Designing a nanobody against a PDS5-like protein

The target is a sister chromatid cohesion protein pds5-like sequence from flowering plants (Mesangiospermae), possibly a single domain: MSSSEQELEEQLKETGNSLLNTPSATDELLKLLDDANDLLDNVEQGPPRSMQDALLPLMKALISNELLRHSDVDVKLSVASCLTQITRITAPDAPYDDERMKV

The starting design is a 118-residue nanobody: EVQLQESGGGLVQAGGSLRLSCAASGSISGYDLLGWYRQAPGKQREVVAVITSEGLTIYVDSVKGRFTISRDNAKNTVYLQMNSLKPEDTAVYYCNVLRLGNFGAREWGKGTLVTVSS

Structure prediction before any mutation:
């Protein structure tokens, strides 16, 4: 594991933990969600166990009532964007290409 | 839990259009995120478009303005209208549904092949 991967894991944990303590100011919350989206862009599909563990606080925060039921539409969109990325990251690798092309 | 079946793929000339459908075996109204992903041979699966239960849509930049995701809860179907198709859109397209609060409740279809020729 490279030092850049360790830094990414630390940043993901920190951002996830900050979102678990949801800021009351909407602009601060949007900044954290934007940071989360940027970090998630750097996570490849099917990550190693240490990266999976680093994602857990963020995943827990994103499904909390504070974020899921937030009244601000930009917050809702940012949460959906993060969850979309997590769906990509945690999707099982597609089976072999031949299986994926069968009917 | 539901089973998903994609359809509407095929061979089309660049600049053409296709409409993909994802039929679910049961109600999709209980899922919070519905989406289309694609995977070109030898590449990673990528997001194409997502629609939330509230109707908010998210598109990858490369398809904005060309693709439209929609849902019809009465027919338990998710659609992807693909216009102005380009060869780089060639991929197997998968639909996905996700219920928040239970991450293990994700469902994927088997995929439908879209081939765009120049």
């Amino acid at each position: 594991m490279s030092s850049s991967e360790q830094e990414l894991e630390e940043q993901l944990k920190e951002t996830g933990n900050s979102l678990l303590n949801t800021p009351s100011a909407t602009d601060e919350l949007l900044k954290l969600l934007d940071d989360a989206n940027d970090l998630l862009d750097n996570v490849e599909q099917g990550p190693p166990r240490s990266m999976q563990d680093a994602l857990l606080p963020l995943m827990k925060a994103l499904i909390s009532n504070e974020l899921l039921r937030h009244s601000d539409v930009d917050v809702k969109l940012s949460v959906a964007s993060c969850l979309t990325q997590i769906t990509r990251i945690t999707a099982p690798d597609a089976p072999y290409d031949d299986e994926r092309m069968k009917v | 839990e539901v089973q998903l079946q994609e359809s509407g793929g095929g061979l089309v000339q660049a600049g053409g259009s296709l409409r993909l459908s994802c039929a679910a075996s049961g109600s999709i109204s209980g899922y919070d995120l519905l989406g289309w992903y694609r995977q070109a041979p030898g590449k990673q699966r990528e997001v194409v478009a997502v629609i939330t239960s509230e109707g908010l849509t998210i598109y990858v930049d490369s398809v904005k303005g060309r693709f439209t995701i929609s849902r019809d809860n009465a027919k338990n179907t998710v659609y992807l209208q693909m216009n102005s198709l380009k060869p780089e859109d060639t991929a197997v397209y998968y639909c996905n549904v996700l219920r928040l609060g239970n991450f293990g409740a994700r469902e994927w279809g088997k995929g439908t092949l879209v081939t765009v020729s120049s």

Numbering runs sequentially along each chain and follows no antibody scheme. All structures and outcomes here are computed, so experiments might show something different.

The nanobody lies against a largely helical surface. Its framework residues Tyr37, Val47 and Trp108 cover the target's Thr84, Thr87, Arg88 and Ala91. CDR2 meets the stretch from Val73 to Thr84, while CDR1 and CDR3 share the target's Leu83. Each round alters the best design so far, called the parent sequence. Replacements always refer to the binder.

1. Leu56Arg changes a CDR2 leucine that rests on the target's Val73 and Lys76. Predicted binding is weaker, and the parent sequence stays. The variant has no reliable pose, but arginine plausibly gives up nonpolar packing while bringing a positive charge close to Lys76.

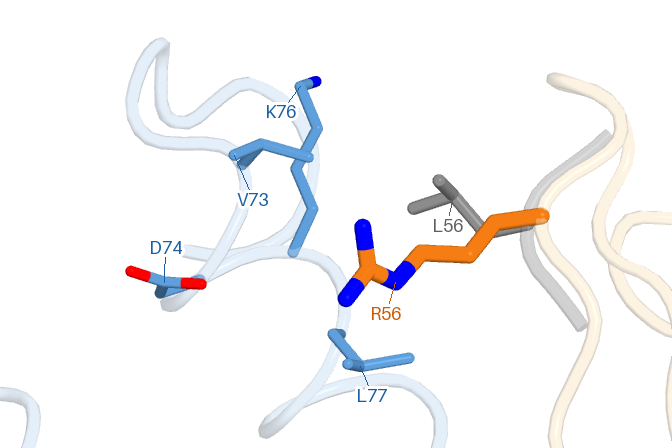
Leu56Arg near target Val73, Asp74, Lys76 and Leu77, with the old side chain gray, the new one orange and target residues blue. The close-ups each come from a single predicted structure, whose polar contacts are dashed; a bond that most other predictions lack is treated as absent in the text.

2. Leu56Lys/Gly101Lys/Arg106Lys alters the same leucine, a glycine that grazes the target's Ile63, and an arginine hydrogen-bonded to its Thr87 and Thr90. The variant ranks worse and is dropped. Its placement is again uncertain. A positive charge at 56 may be responsible, though the three effects cannot be separated.

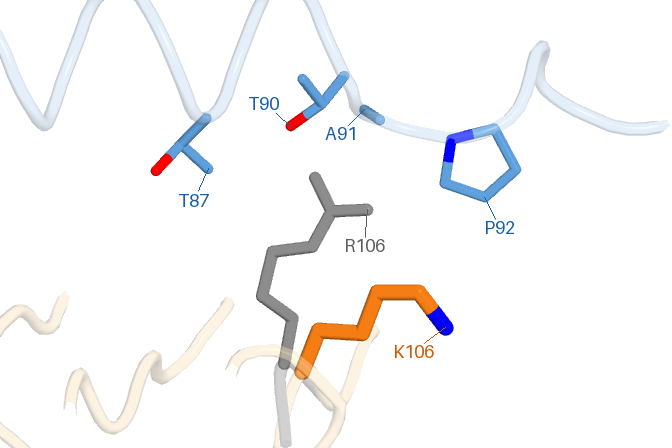
Arg106Lys beside target Thr87, Thr90, Ala91 and Pro92.

3. Glu54Asp/Gly104Ala/Ala105Ser shortens the acid paired with the target's Lys76 and changes two CDR3 residues that lack steady contacts. Predicted binding is much stronger, and this becomes the parent sequence. Asp54 keeps the salt bridge, while Ala104 and Ser105 remain free of steady contact. The pose shifts: binder Leu33 reaches Ala80, Gln44 bonds to the backbone of Gln45, and Arg45 meets Ala91, although Tyr37 loses its hydrogen bond to Thr84. Better overall seating may explain the gain, but no single replacement can take the credit.

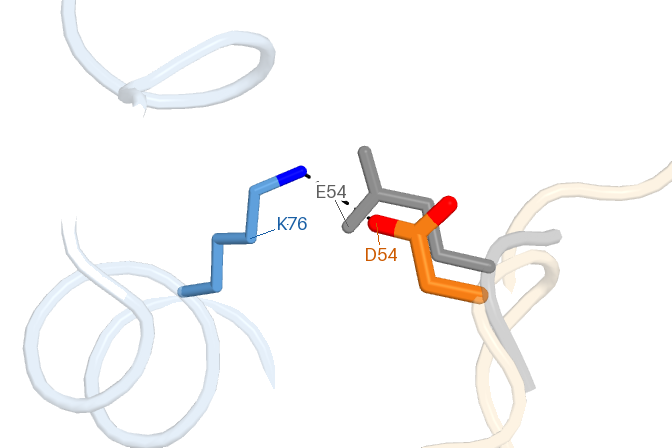
Glu54Asp with target Lys76.

4. Leu33Ala/Leu56Val/Ile58Asn changes three hydrophobic residues, which touch the target's Ala80 and Leu83, Val73 and Leu77, and Ala80 and Ser81, respectively. The combination is predicted to be deleterious and is discarded. In a shifted pose, Ala33 loses contact, Val56 lies on Lys76, Leu77 and Ala80, and Asn58 hydrogen-bonds to Thr84. Several framework contacts disappear. The new bond probably cannot repay the lost packing.

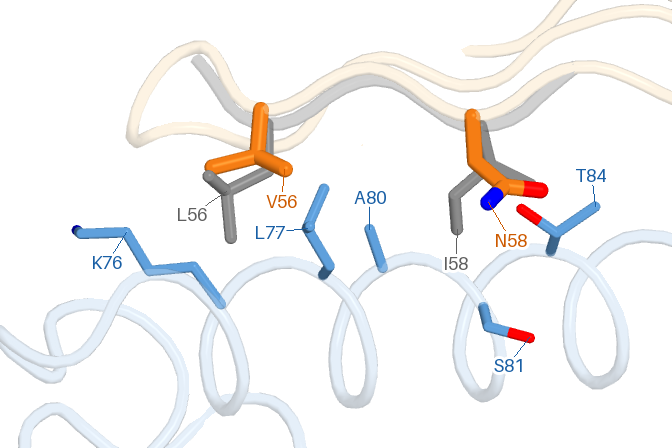
Leu56Val/Ile58Asn near target Lys76, Leu77, Ala80, Ser81 and Thr84.

5. Arg106Gln replaces an arginine that now lies against the target's Ala94 and Pro95. This design is predicted to bind more tightly and is carried forward. Gln106 only brushes Thr87, but the pose adjusts so that binder Leu98 settles on Leu83, while Leu33 leaves Ala80. A shorter, uncharged side chain may let CDR3 sit more comfortably.

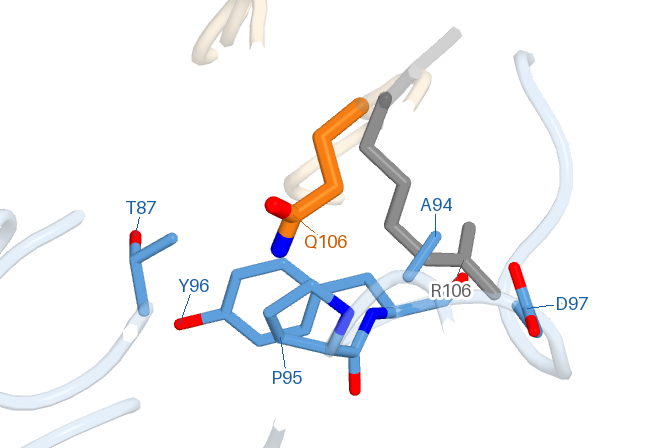
Arg106Gln among target Thr87, Ala94, Pro95, Tyr96 and Asp97.

6. Leu98Ala/Arg99Lys trims the leucine on the target's Leu83 and exchanges an arginine with no steady partner. The pair is predicted to be neutral, so the parent sequence is unchanged. Neither new residue holds a contact, but binder Val47 gains one with Arg88, perhaps offsetting the loss.

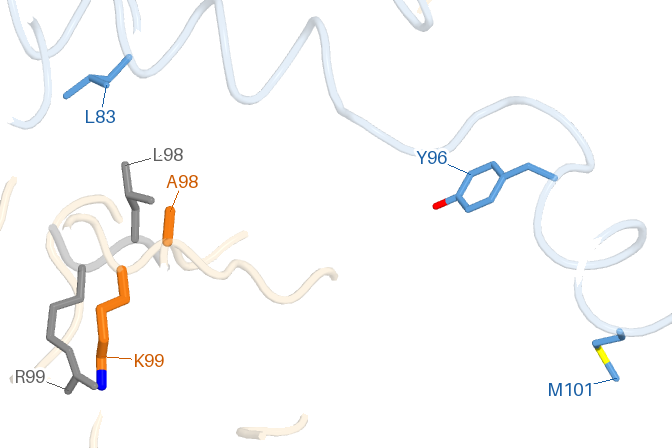
Leu98Ala/Arg99Lys near target Leu83, Tyr96 and Met101.

7. Asp54Ser/Phe103Tyr/Ala104Lys changes the partner of the target's Lys76 and two residues that skim its Ile63. The result ranks worse and is set aside. None of the new side chains engages the target steadily, and binder Leu98 comes away from Leu83. Losing the salt bridge is a likely cost, although Lys104 could also contribute.

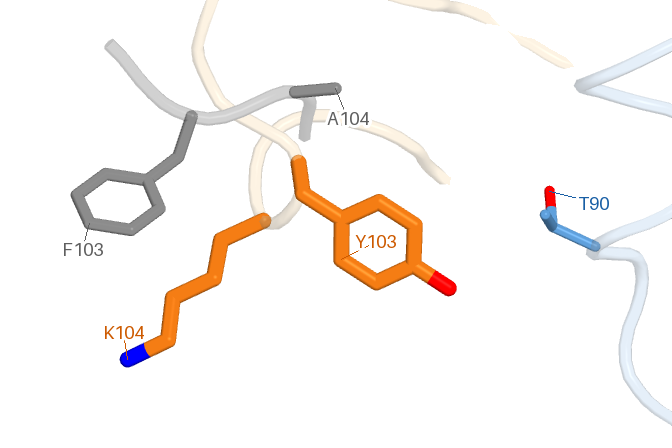
Phe103Tyr/Ala104Lys with target Thr90.

8. Asp54Glu/Phe103Tyr restores the longer acid opposite the target's Lys76 and adds a hydroxyl to the ring that skims Ile63. Predicted binding is stronger, giving a new parent sequence. The pose shifts, and Glu54 both forms the salt bridge and packs against Lys76, while Tyr103 has no steady contact. Glutamate's extra reach may help, though its effect is not isolated. Its return suggests that the gain in round 3 did not depend on aspartate.

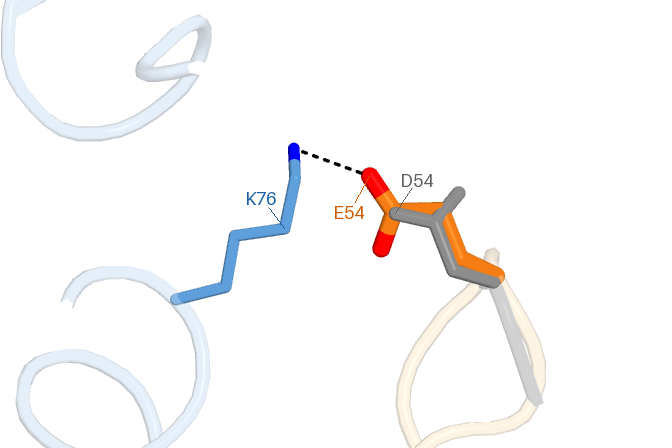
Asp54Glu with target Lys76.

9. Asn96Ser/Leu98Glu/Gln106Met alters three CDR3 contacts. Asn96 rests on the target's Thr87, Leu98 on its Leu83 and Tyr96, and Gln106 now hydrogen-bonds to Thr87 and touches Ala94. The variant is predicted to bind far more weakly and is not kept. Ser96 loses contact, Glu98 only grazes Met59 and Thr90, and Met106 lies on Thr90. As the pose moves, binder Gln44 also releases Glu44 and Gln45. Putting a charge at a nonpolar site while giving up these contacts with Thr87 probably unsettles the interface.

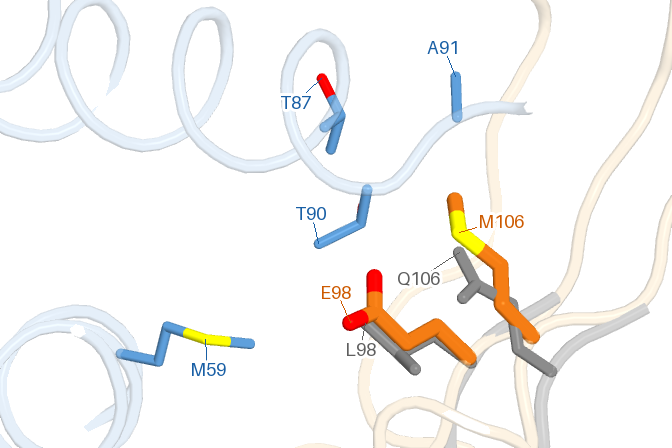
Leu98Glu/Gln106Met near target Met59, Thr87, Thr90 and Ala91.

10. Leu56Gln/Asn96Phe/Leu100Trp changes the leucine on the target's Val73, Lys76 and Leu77, the asparagine on Thr87, and the leucine among Ile63, Leu68 and Tyr96. It ranks far worse, leaving the parent sequence in place. No dependable pose emerges, so contacts cannot explain the result. Crowding by two large rings and added polarity at 56 are both possible causes.

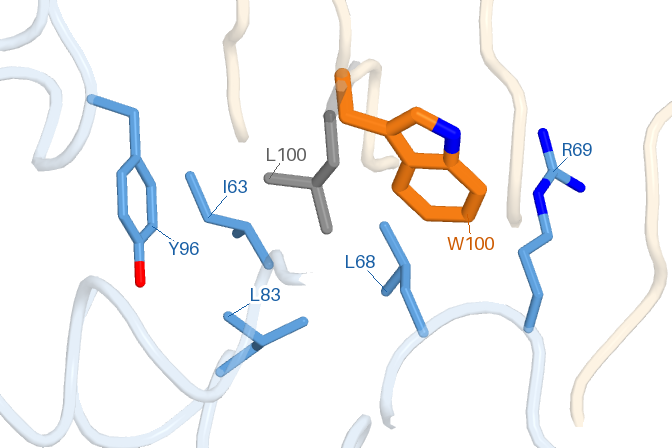
Leu100Trp among target Ile63, Leu68, Arg69, Leu83 and Tyr96.

11. Asn96Tyr/Ser105Lys enlarges the residue on the target's Thr87 and replaces a serine lightly touching its Tyr96 and Asp97. These replacements are predicted to be harmful and are dropped. Yet the new tyrosine packs against and hydrogen-bonds to Thr87, binder Tyr37 regains its bond to Thr84, and Lys105 brushes Asp97. The contacts do not account for the decline.

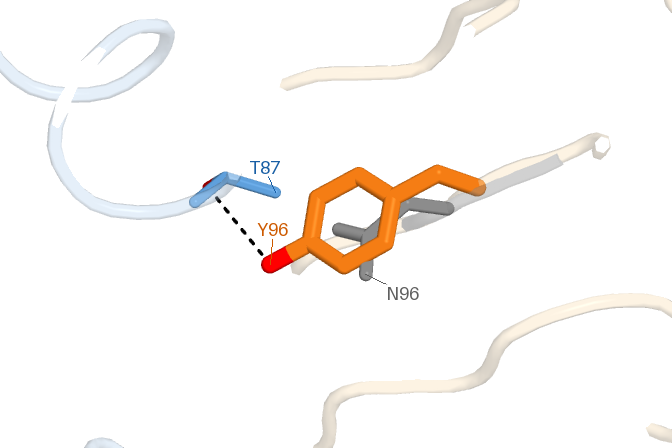
Asn96Tyr with target Thr87.

12. Leu98Lys/Gly101Leu changes the leucine on the target's Leu83 and Tyr96, and a glycine just within reach of its Leu68 and Val103. Predicted binding is much weaker, and the parent sequence stands. The nanobody adopts a different pose, with Lys98 on Thr90 and Leu101 on Lys60 and Ile63. As in round 9, a charged residue at 98 leaves the nonpolar patch, which suggests a poor chemical match. Losing glycine's flexibility may matter too.

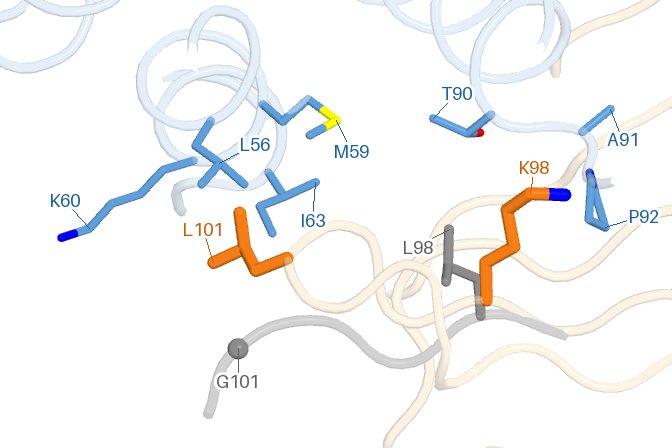
Leu98Lys/Gly101Leu near target Met59, Lys60, Ile63, Thr90 and Ala91.

13. Leu56Phe/Gly101Tyr puts rings in place of that glycine and the leucine on the target's Val73, Lys76 and Leu77. The pair is predicted to be harmless but brings no gain, so it is not adopted. Phe56 still covers Val73 and Leu77, and Tyr101 just reaches Arg69. Position 56 appears to accept a larger hydrophobic group, and glycine at 101 seems dispensable.

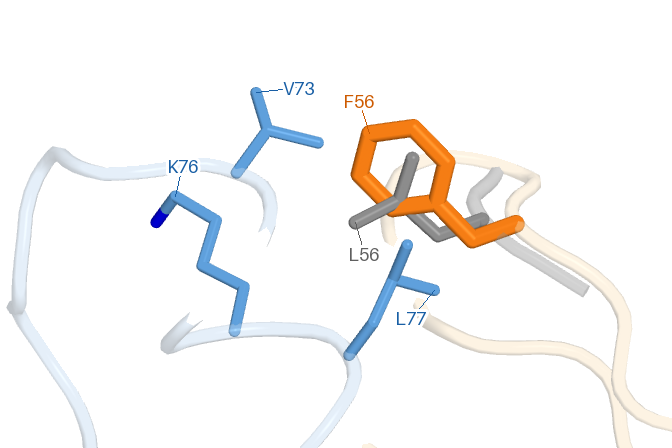
Leu56Phe against target Val73, Lys76 and Leu77.

14. Leu56Asp/Ser105Ile changes the same leucine and the serine near the target's Tyr96 and Asp97. The design is predicted to bind more weakly and is discarded. Asp56 barely reaches Leu77 and forms no salt bridge with Lys76, while Ile105 has no steady partner. Binder Gln106 trades its Ala94 contact for a bond to the backbone of Asp93. Since both charge signs have fared poorly at 56, nonpolar coverage is probably what counts there.

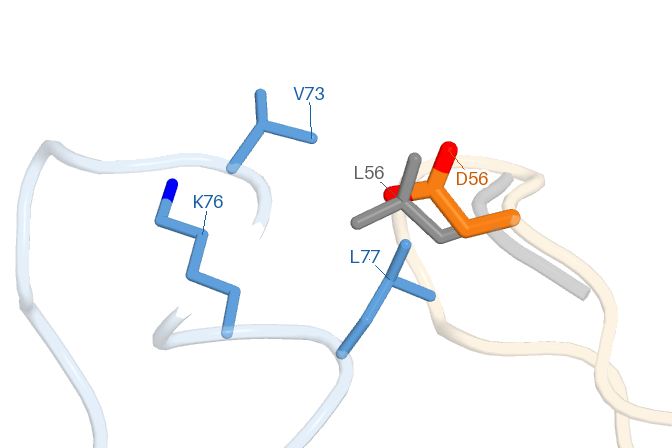
Leu56Asp beside target Val73, Lys76 and Leu77.

15. Leu100Asp/Asn102Arg/Ser105Asn replaces the leucine among the target's Ile63, Leu68 and Tyr96, an asparagine without steady contacts, and the serine near Asp97. It ranks worse, and the parent sequence remains. Asp100 still touches Leu68 and forms a salt bridge with Arg69, but leaves Ile63 and Tyr96. Arg102 finds no partner, and Asn105 touches only lightly. Binder Asp32 gains Leu68, while Gln44 loses its bond to Glu44. The new ion pair seems a poor exchange for leucine's packing.

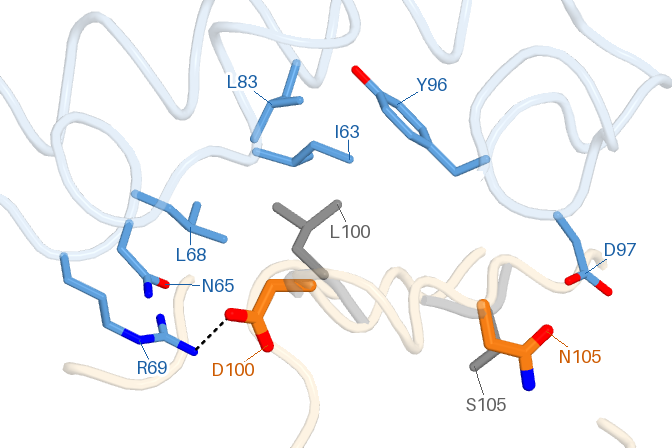
Leu100Asp/Ser105Asn near target Ile63, Leu68, Arg69, Tyr96 and Asp97.

16. Leu98Ala, on its own, shortens the side chain on the target's Leu83 and Tyr96. It is predicted to be deleterious and is not retained. Ala98 makes no steady contact and the pose shifts. Binder Leu100 leaves Ile63, and Gln44 loses its bond to Glu44, while Gln106 leaves Ala94 and bonds to Thr90. The contrast with round 6 may arise because Leu98 now also touches Tyr96, or because Arg99Lys accompanied the replacement then.

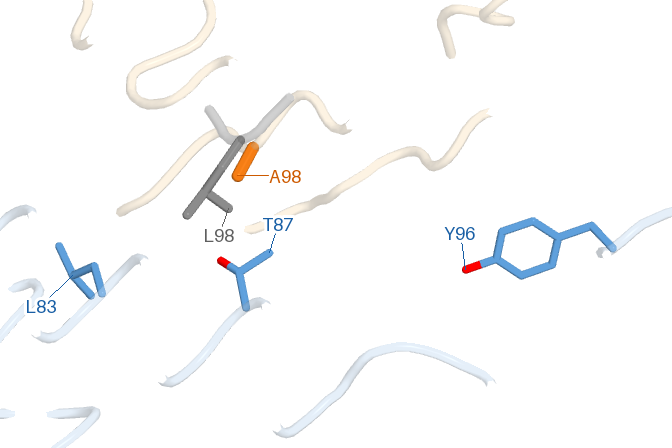
Leu98Ala near target Leu83, Thr87 and Tyr96.

The best design overall comes from round 8: EVQLQESGGGLVQAGGSLRLSCAASGSISGYDLLGWYRQAPGKQREVVAVITSEGLTIYVDSVKGRFTISRDNAKNTVYLQMNSLKPEDTAVYYCNVLRLGNYASQEWGKGTLVTVSS

It differs from the start by Phe103Tyr/Gly104Ala/Ala105Ser/Arg106Gln and ranks far better, with a confidently predicted interface.

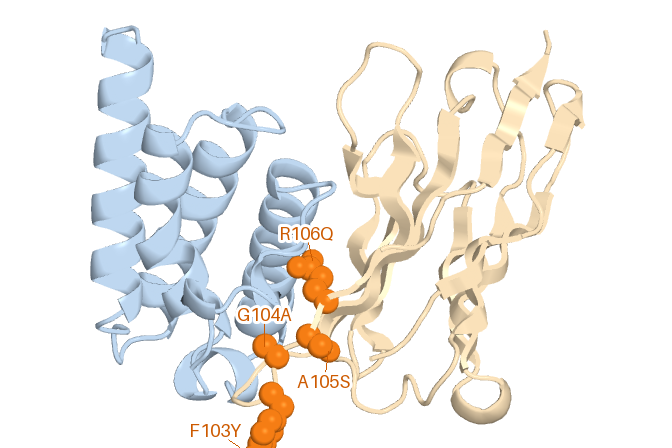
The final complex, with the target pale blue, the binder pale orange and side chains that differ from the start as orange spheres.

Against this target, the predictions favor hydrophobic side chains at the center of the binder's contact surface. Leucine or phenylalanine at 56 covers the target's Val73 and Leu77, Leu98 meets Leu83 and Tyr96, and Leu100 lies among Ile63, Leu68 and Tyr96. Leu33 and Ile58 add packing, although they were only changed together. Around this core, the predictions favor an acid at 54 for the target's Lys76, glutamine over arginine at 106, and keeping asparagine at 96, the last two both meeting Thr87. Framework residues Tyr37, Gln44, Arg45, Val47 and Trp108 supply further contacts but were never varied. The changes to avoid are charges at 56, 98 or 100, trimming Leu98, and probably large rings at 96. Most of these were tried in combination, so the pattern is firmer than any one residue's share in it.